# A nanobody against a GIY-YIG domain-containing protein from Pseudomonadota

Target sequence: MANEDRIIAVYMMANRKQGALYTGVTSHLVQRVWQHREGIFGGFTQKYGCKTLVWYELHDEISTAIAREKSLKSYRRKNKINLITERNPDWKDLWFEITG

Starting nanobody, numbered sequentially along the chain: QVQLVETGGGLVQAGGSLRLSCAASGRTSSRYLMAWFRQAPGTEREFVALITSKGNTFYADSVKGRFVISRDNDKNMAYLQMNSLKSEDTAIYYCGARDLTAPGSFLRAEGYSYWGQGTQVTVSS

This is the structural model for those sequences.
């Protein structure tokens, strides 16, 4: 029960193709991305309209996800863009991948 | 590289229970995400439930509260306890596996690399 609906991930939100990027980590990917989409999470994504999930990476423990997030936040923008484009060349909204 | 075999299907009355098992063999990984999908005639495979190697779970809304997914990593087994069964649960149930970090949807059949042969579950009224 405590682990129910628990999808641990590192993710990136964007406001447009090759636009403003937000990197985050969560233990509840679906709820967190929904909050970004509705503009109720606040902060960077609310300010810049980052409502499109453009990249995510599942993890089985939050500690490994946090370490990965810290690493990704140190990436230069070009490298973040390359990471997104490799998996999602059209920068499609991946919301439908996590909600079915 | 990985073989999955489902067991435990059968005929059960509405309101009854059934437990499915999925045995994984071959070059298994502790990082594999295991899931159950189901397919009724004339439909696509539908996501039911998933479980990570650390026991994190996610359920389709249609089964939430009635089905419980679990796994035994030492035996390379995943289980689906199905309670309060309805006629709408009648389907072939498939066990699937994918690498946790693989690209693609973990809620769609196309996101999974390995599949079992399926086991029939029939719920009679």
């Amino acid at each position: 029960m405590a682990n129910e609906d628990r999808i641990i991930a590192v993710y990136m939100m964007a406001n447009r193709k090759q636009g403003a990027l937000y990197t985050g980590v969560t233990s509840h990917l679906v709820q967190r991305v929904w909050q970004h989409r509705e503009g109720i999470f606040g902060g960077f994504t609310q300010k810049y309209g980052c409502k499109t999930l453009v990249w995510y990476e599942l993890h089985d423990e939050i500690s490994t996800a946090i370490a990965r997030e810290k690493s990704l936040k140190s990436y230069r923008r070009k490298n973040k863009i390359n990471l997104i484009t490799e998996r999602n060349p059209d920068w499609k909204d991946l919301w439908f991948e996590i909600t079915g | 590289q990985v073989q999955l075999v489902e067991t435990g299907g059968g005929l059960v009355q509405a309101g009854g229970s059934l437990r499915l098992s999925c045995a994984a063999s071959g070059r298994t990984s502790s990082r594999y995400l295991m899931a159950w999908f189901r397919q009724a005639p004339g439909t696509e495979r539908e996501f039911v439930a998933l479980i990570t190697s650390k026991g994190n779970t996610f359920y389709a809304d249609s089964v939430k509260g009635r089905f419980v997914i679990s796994r035994d990593n030492d035996k390379n087994m995943a289980y689906l306890q199905m309670n309060s069964l309805k006629s709408e649960d009648t389907a072939i149930y498939y066990c699937g596996a994918r690498d946790l970090t693989a690209p693609g949807s973990f809620l769609r059949a196309e996101g999974y690399s390995y599949w079992g042969q399926g086991t029939q579950v029939t719920v009679s009224s």

All structures and outcomes described here are computational predictions, and none was measured experimentally.

## F58M + F106V

The first design replaced two nanobody phenylalanines. Phe58, in CDR2, lay against the target's Asp5, Ile7 and Val30, while Phe106, in CDR3, rested on the target's Ile7, Tyr56, Leu58 and Ile98.

The variant's predicted grip on the target loosened greatly, so the starting sequence remained the current lead. No reliable bound arrangement emerged. Valine may have been too small for the hydrophobic patch that Phe106 covered, although the two substitutions could not be separated.

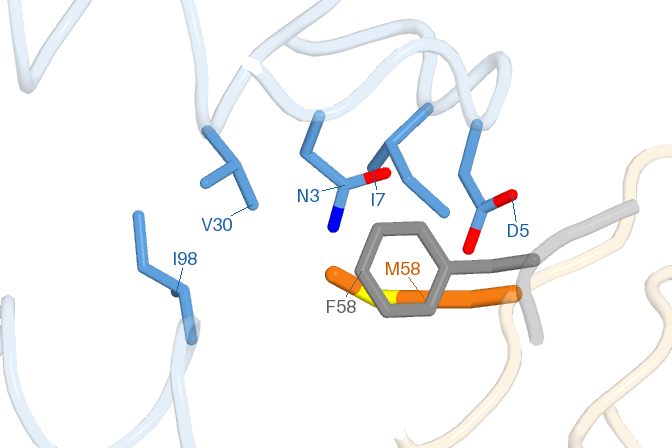
F58M near target Asn3, Asp5, Ile7, Val30 and Ile98, with the old side chain in gray, the new one in orange and target residues in blue. Throughout, dashed lines are the polar contacts of just the one model drawn; the text goes by what most predictions agree on, which may be fewer bonds.

## L100F

Leu100, in CDR3, sat against the target's Leu58, His59 and Asp60.

Computational scoring placed L100F below the current lead, and it was dropped. Phenylalanine touched the same residues, but the nanobody's Asn56 lost its hydrogen bond to the backbone of target Asp60. The rigid ring may have disturbed the neighboring polar contacts without reaching any new partner.

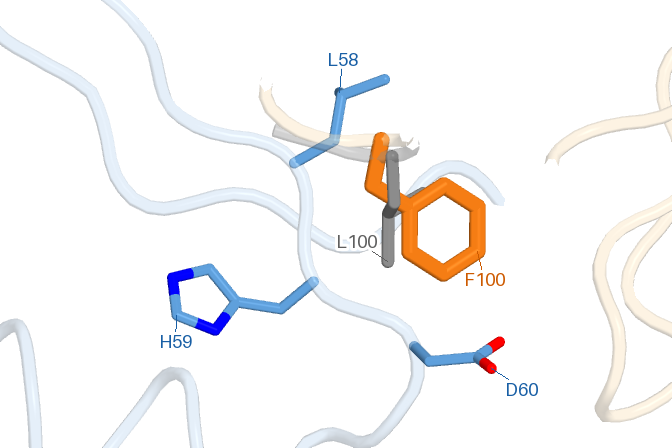
L100F beside target Leu58, His59 and Asp60.

## L33V + N56M + S105K

Leu33, in CDR1, only grazed target Leu58. Asn56, in CDR2, lay along target Arg6 and hydrogen-bonded to it and to the backbone of Asp60. Ser105, in CDR3, touched target Glu97 and hydrogen-bonded to its backbone.

Evaluated together, these substitutions badly hurt predicted binding and were discarded. The nanobody could not be placed with confidence. Methionine cannot reproduce an amide's hydrogen bonds, and lysine is much longer than serine, so either might have contributed.

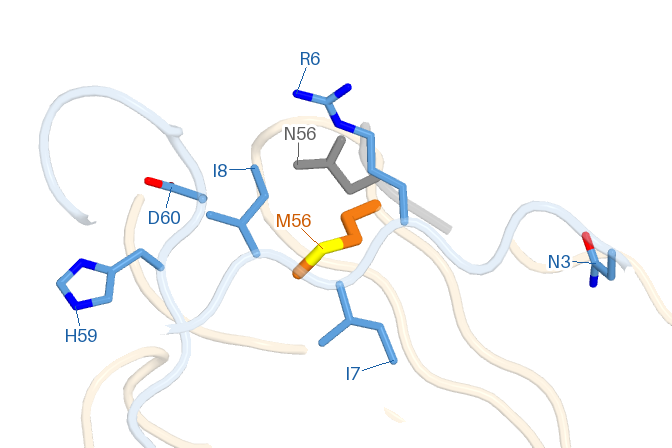
N56M among target Asn3, Arg6, Ile7, Ile8, His59 and Asp60.

## K54R + F58R + F106W

Lys54, in CDR2, contacted target Asp60 and formed a salt bridge with Glu61. Phe58 and Phe106 flanked target Ile7, with Phe106 also covering the patch around Tyr56 and Ile98.

When modeled, the combination appeared to impair binding severely, and the lead stood. The position of the nanobody was uncertain. Arginine preserved the charge at 54, so likelier problems were a new charge beside target Ile7 or the bulk of tryptophan, though neither was tested alone.

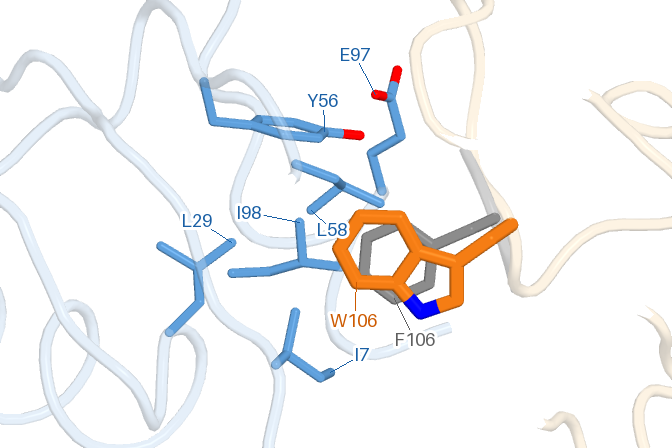
F106W with target Ile7, Leu29, Tyr56, Leu58, Glu97 and Ile98.

## R31K

Arg31, in CDR1, made no consistent contact with the target.

After R31K, predicted affinity was essentially the same, and the substitution was not kept. Lysine also found no lasting partner. Exchanging one positive side chain for another outside the contact surface probably changed little that the target could sense.

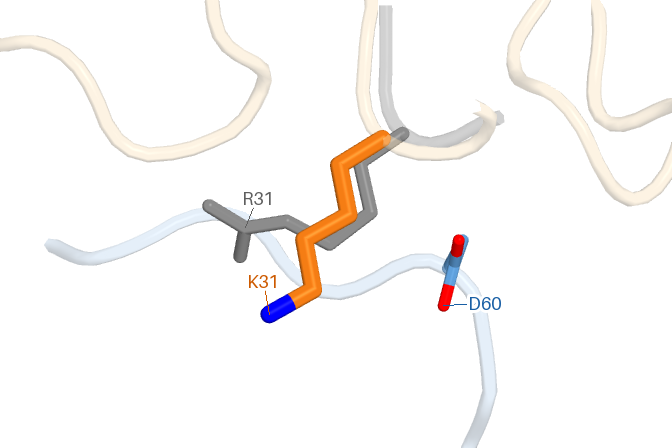
R31K shown with target Asp60.

## T57Y

Thr57, in CDR2, formed main-chain hydrogen bonds with the backbone of target Asn3, Asp5 and Arg6.

The T57Y variant's predicted binding roughly paralleled that of the current lead, which stayed in place. Tyrosine kept only the backbone pairing with Arg6 and leaned against target Glu4, a contact that the nanobody's Tyr59 lost. The nanobody's Asn56 also reached target Ile8. Gains and losses seemed to cancel.

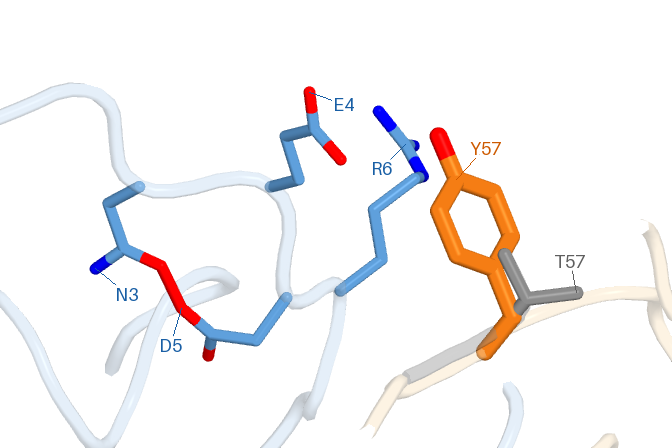
T57Y alongside target Asn3, Glu4, Asp5 and Arg6.

## G104H

Gly104, in CDR3, hydrogen-bonded through its backbone to target Tyr56.

The modeled grip loosened with G104H, so glycine was retained. Histidine had no persistent target contact, and the nanobody's Leu107 lost touch with target Gly100. Glycine is tiny and permits unusual backbone angles, and either property may have let the loop approach Tyr56.

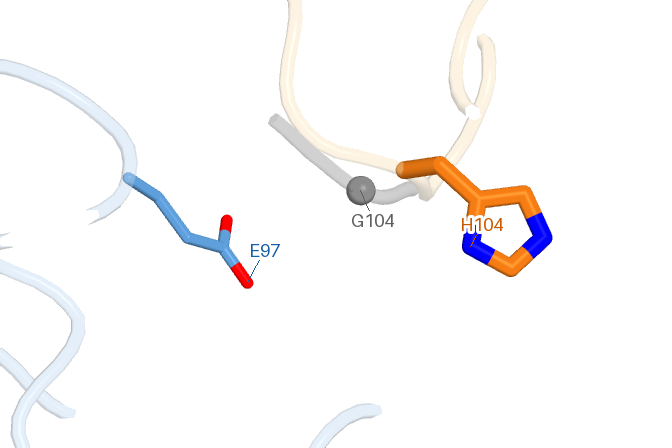
G104H near target Glu97.

## T57Q + R98I + P103M

Thr57 paired with the backbone of the target's N-terminal loop. In CDR3, Arg98 just brushed target Leu58, and Pro103 rested on target Arg87.

Scoring of the predicted complex put this design far below the current lead, and it was set aside. No trustworthy binding geometry was found, so contacts could not explain the loss. Replacing an arginine and a proline might have reshaped CDR3.

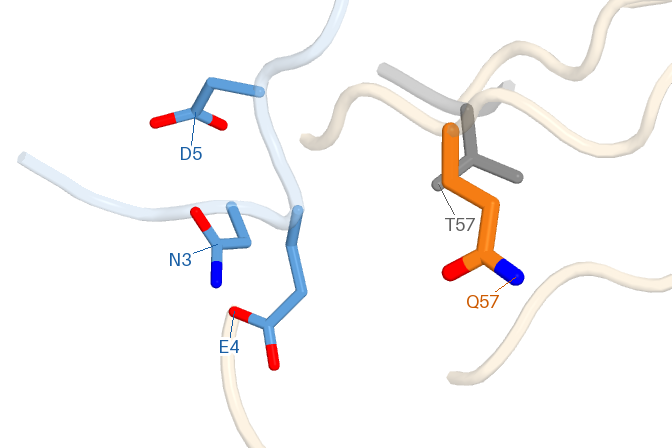
T57Q beside target Asn3, Glu4 and Asp5.

## L107V + E110D + S113A

All three substitutions fell in CDR3. Leu107 lay against the target's C-terminal Ile98, Thr99 and Gly100, whereas Glu110 and Ser113 had no regular partners on the target.

On evaluation, the set helped predicted binding and became the current lead. Val107 kept Ile98 and Thr99 but no longer reached Gly100, and Asp110 and Ala113 stayed out of contact. In CDR2, Tyr59 traded its contact with target Glu4 for a backbone hydrogen bond to Asp5, while Thr57 lost its backbone pairing with target Asn3 and Asp5. These shifts did not clearly account for the gain, and no single substitution could be credited.

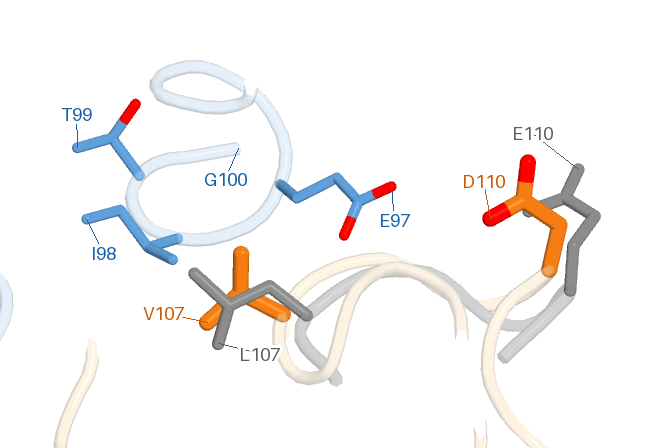
L107V and E110D with target Glu97, Ile98, Thr99 and Gly100.

## F58L

Phe58 still spanned the target's Asp5, Ile7 and Val30.

Modeled on its own, F58L appeared to enhance binding and was carried into the lead. Leucine kept Asp5 and Ile7 but gave up Val30, and the nanobody's Asn56 gained contact with target Ile8. A smaller side chain that was still hydrophobic may have let CDR2 settle more comfortably.

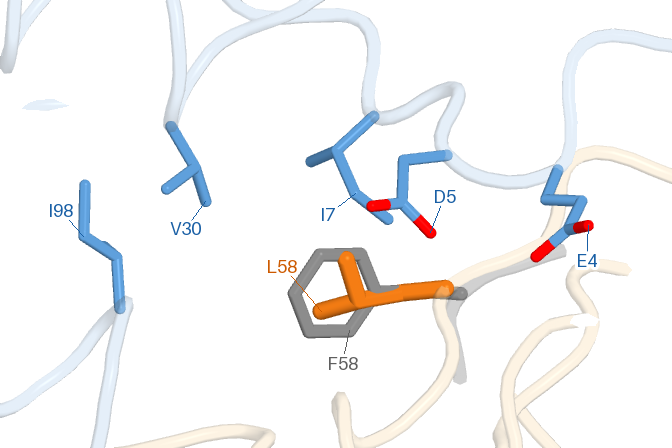
F58L among target Glu4, Asp5, Ile7, Val30 and Ile98.

## T57K + L100F

Thr57 now hydrogen-bonded to the backbone of target Glu4 and paired with that of Arg6. Leu100 remained against target Leu58, His59 and Asp60.

After these substitutions, computed affinity was much lower, and neither was kept. Lys57 held the Arg6 pairing but lost the Glu4 bond and made no salt bridge, despite the acidic residues nearby. Phe100 touched the same partners as leucine. L100F had been unfavorable alone in an earlier background, so it probably contributed, perhaps compounded by the lost bond.

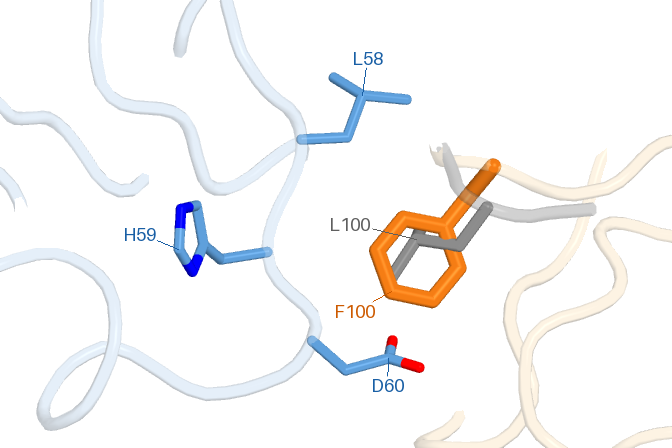
L100F with target Leu58, His59 and Asp60.

## P103T

In the current lead, Pro103 made only glancing contact with target Arg87.

The P103T variant was predicted to bind about as well as the lead and was not adopted. Threonine likewise only skimmed Arg87, and the nanobody's Asn56 lost target Ile8. The proline ring therefore seemed dispensable, but a short polar replacement offered nothing extra.

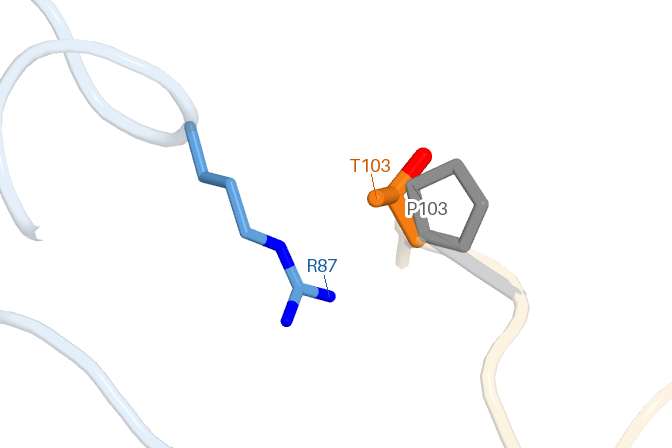
P103T next to target Arg87.

## S105R

Ser105 nestled against target Glu97 and hydrogen-bonded to its backbone.

With S105R, the predicted grip loosened sharply, so serine stayed. No dependable complex was obtained. Although arginine could in principle pair with glutamate, serine's hydrogen bond went to the main chain, at close range. A long side chain probably did not fit there, consistent with the earlier design containing S105K.

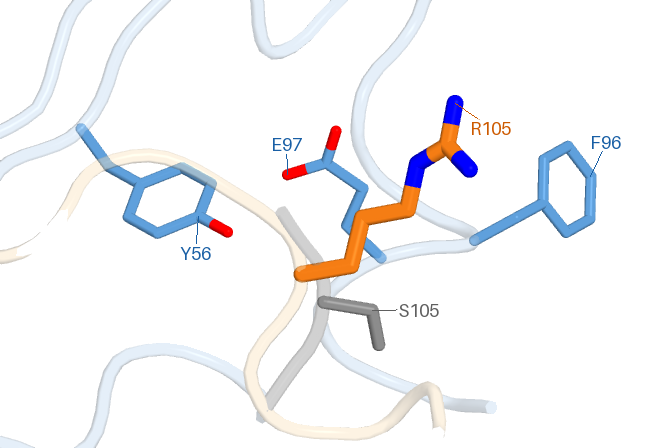
S105R near target Tyr56, Phe96 and Glu97.

## Y32D + P103R

Tyr32, in CDR1, had no stable contact with the target, and Pro103 lightly brushed target Arg87.

Scoring of the model placed this pair above the current lead, which it replaced. Asp32 remained out of contact. Arg103 formed a salt bridge with target Glu86 and lay along Arg87, despite their like charges. The nanobody also rearranged around target Asp60: Thr52 moved against it, Ser53 switched to bonding through its backbone, and Asn56 added a hydrogen bond while losing target Ile8. The salt bridge was a plausible source of the gain, but Y32D could have acted indirectly.

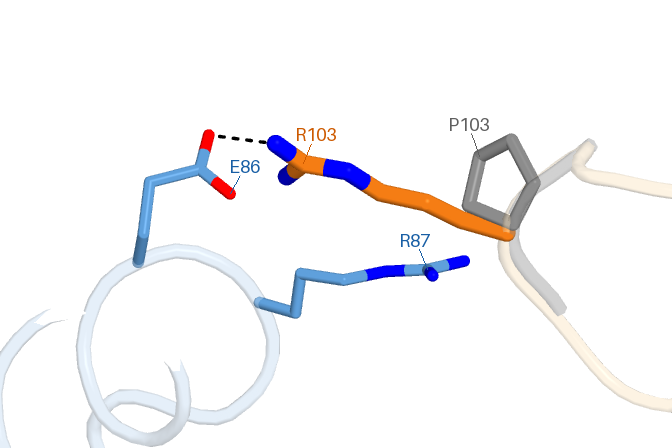
P103R beside target Glu86 and Arg87.

## L100M + R103D

Leu100 contacted target Leu58, His59 and Asp60, while Arg103 bridged to target Glu86 and ran alongside Arg87.

Evaluation showed that the pair greatly hurt predicted binding, and the lead was unchanged. Met100 kept leucine's partners, but Asp103 lost the salt bridge and scarcely reached Arg87. The nanobody's Thr101 lost its backbone hydrogen bond to Arg87, and Thr52 left target Asp60. Aspartate may have been too short to exploit Arg87 and repelled by Glu86, although methionine's share was unknown.

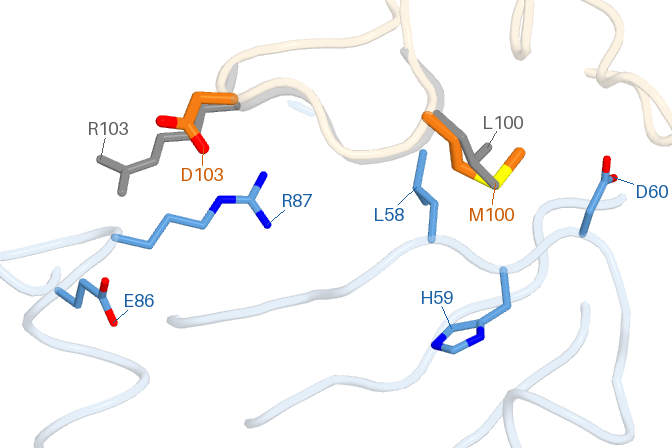
L100M and R103D with target Leu58, His59, Asp60, Glu86 and Arg87.

## L58K + A102P + R103T

The nanobody's Leu58 rested on target Asp5 and Ile7. In CDR3, Ala102 grazed target Arg87, and Arg103 paired with target Glu86.

In the model, these substitutions appeared to impair binding strongly, and they were dropped. Lys58 kept leucine's contacts and added a salt bridge to Asp5. Pro102 skimmed target Tyr56, Glu57 and Arg87, while Thr103 touched Arg87 but not Glu86. The nanobody's Thr52 again lost target Asp60, and Thr101 its bond to Arg87. The new salt bridge evidently did not offset the other changes, which may have included a distortion of the loop by proline.

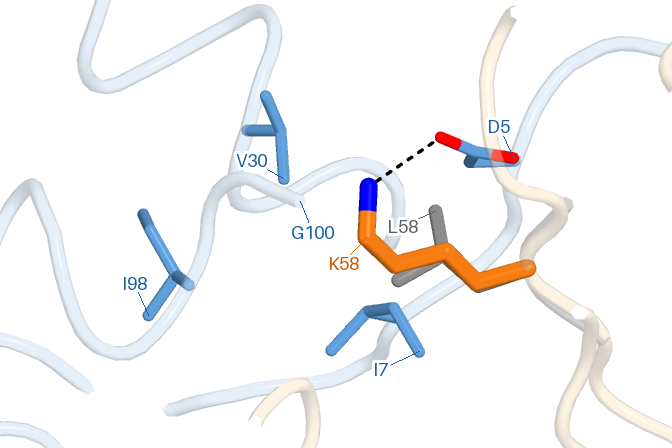
L58K among target Asp5, Ile7, Val30, Ile98 and Gly100.

## R103P + V107L

This design restored two starting residues. Arg103 had engaged target Glu86 and Arg87, and Val107 had rested on target Ile98 and Thr99.

Its predicted binding fell far short of the current lead's, and both reversions were rejected. Pro103 lost the salt bridge and made little contact with Arg87. Leu107 regained target Gly100, and the nanobody's Ser53 recovered its earlier hydrogen bond to target Asp60. The result supported Arg103 and Val107 as a pair without separating their contributions.

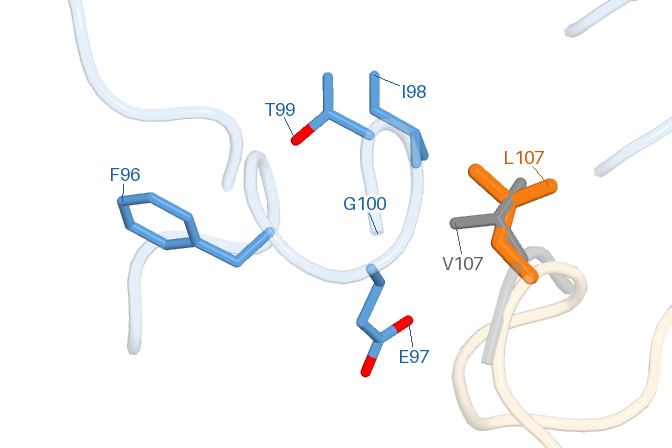
V107L with target Phe96, Glu97, Ile98, Thr99 and Gly100.

## What this target wants from a binder

The best design carried Y32D + F58L + P103R + L107V + E110D + S113A. It was predicted to bind far better than the starting nanobody, with a confidently modeled interface.

Final sequence: QVQLVETGGGLVQAGGSLRLSCAASGRTSSRDLMAWFRQAPGTEREFVALITSKGNTLYADSVKGRFVISRDNDKNMAYLQMNSLKSEDTAIYYCGARDLTARGSFVRADGYAYWGQGTQVTVSS

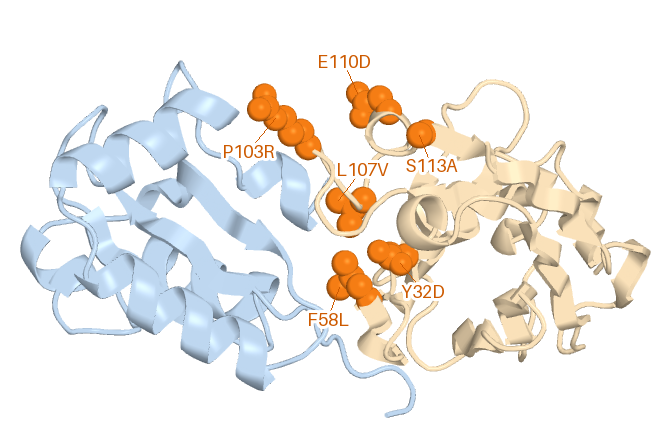
The whole final complex, with the target in pale blue, the nanobody in pale orange and side chains that differ from the start as orange spheres.

The predictions favored a largely polar CDR2. Its Thr52, Ser53, Lys54 and Asn56 surrounded target Asp60, with Lys54 also pairing with Glu61 and Asn56 with Arg6. The nanobody's Thr57, Tyr59 and framework Lys64 held the target's N-terminal loop, and position 57 tolerated tyrosine. At nanobody position 58, a medium-sized hydrophobic leucine suited target Ile7 better than phenylalanine did.

In CDR3, the predictions favored keeping Leu100 against target Leu58 and Phe106 on target Tyr56, Leu58 and Ile98, although Phe106 was never varied alone. Small Gly104 and Ser105 preserved close hydrogen bonds to target Tyr56 and Glu97, and the backbone of Thr101 held target Arg87. A long, positive Arg103 reaching target Glu86 and a compact Val107 against target Ile98 and Thr99 also featured, though both arrived with other substitutions.

The clearest things to avoid were phenylalanine at nanobody position 100, histidine at 104 and arginine at 105. Designs that removed Arg103 or put a positive charge at 58 also fared poorly in the predictions, always in combination with other changes. A nearby opposite charge was not enough to justify a substitution, since the side chain apparently also had to fit and leave the surrounding hydrogen bonds intact.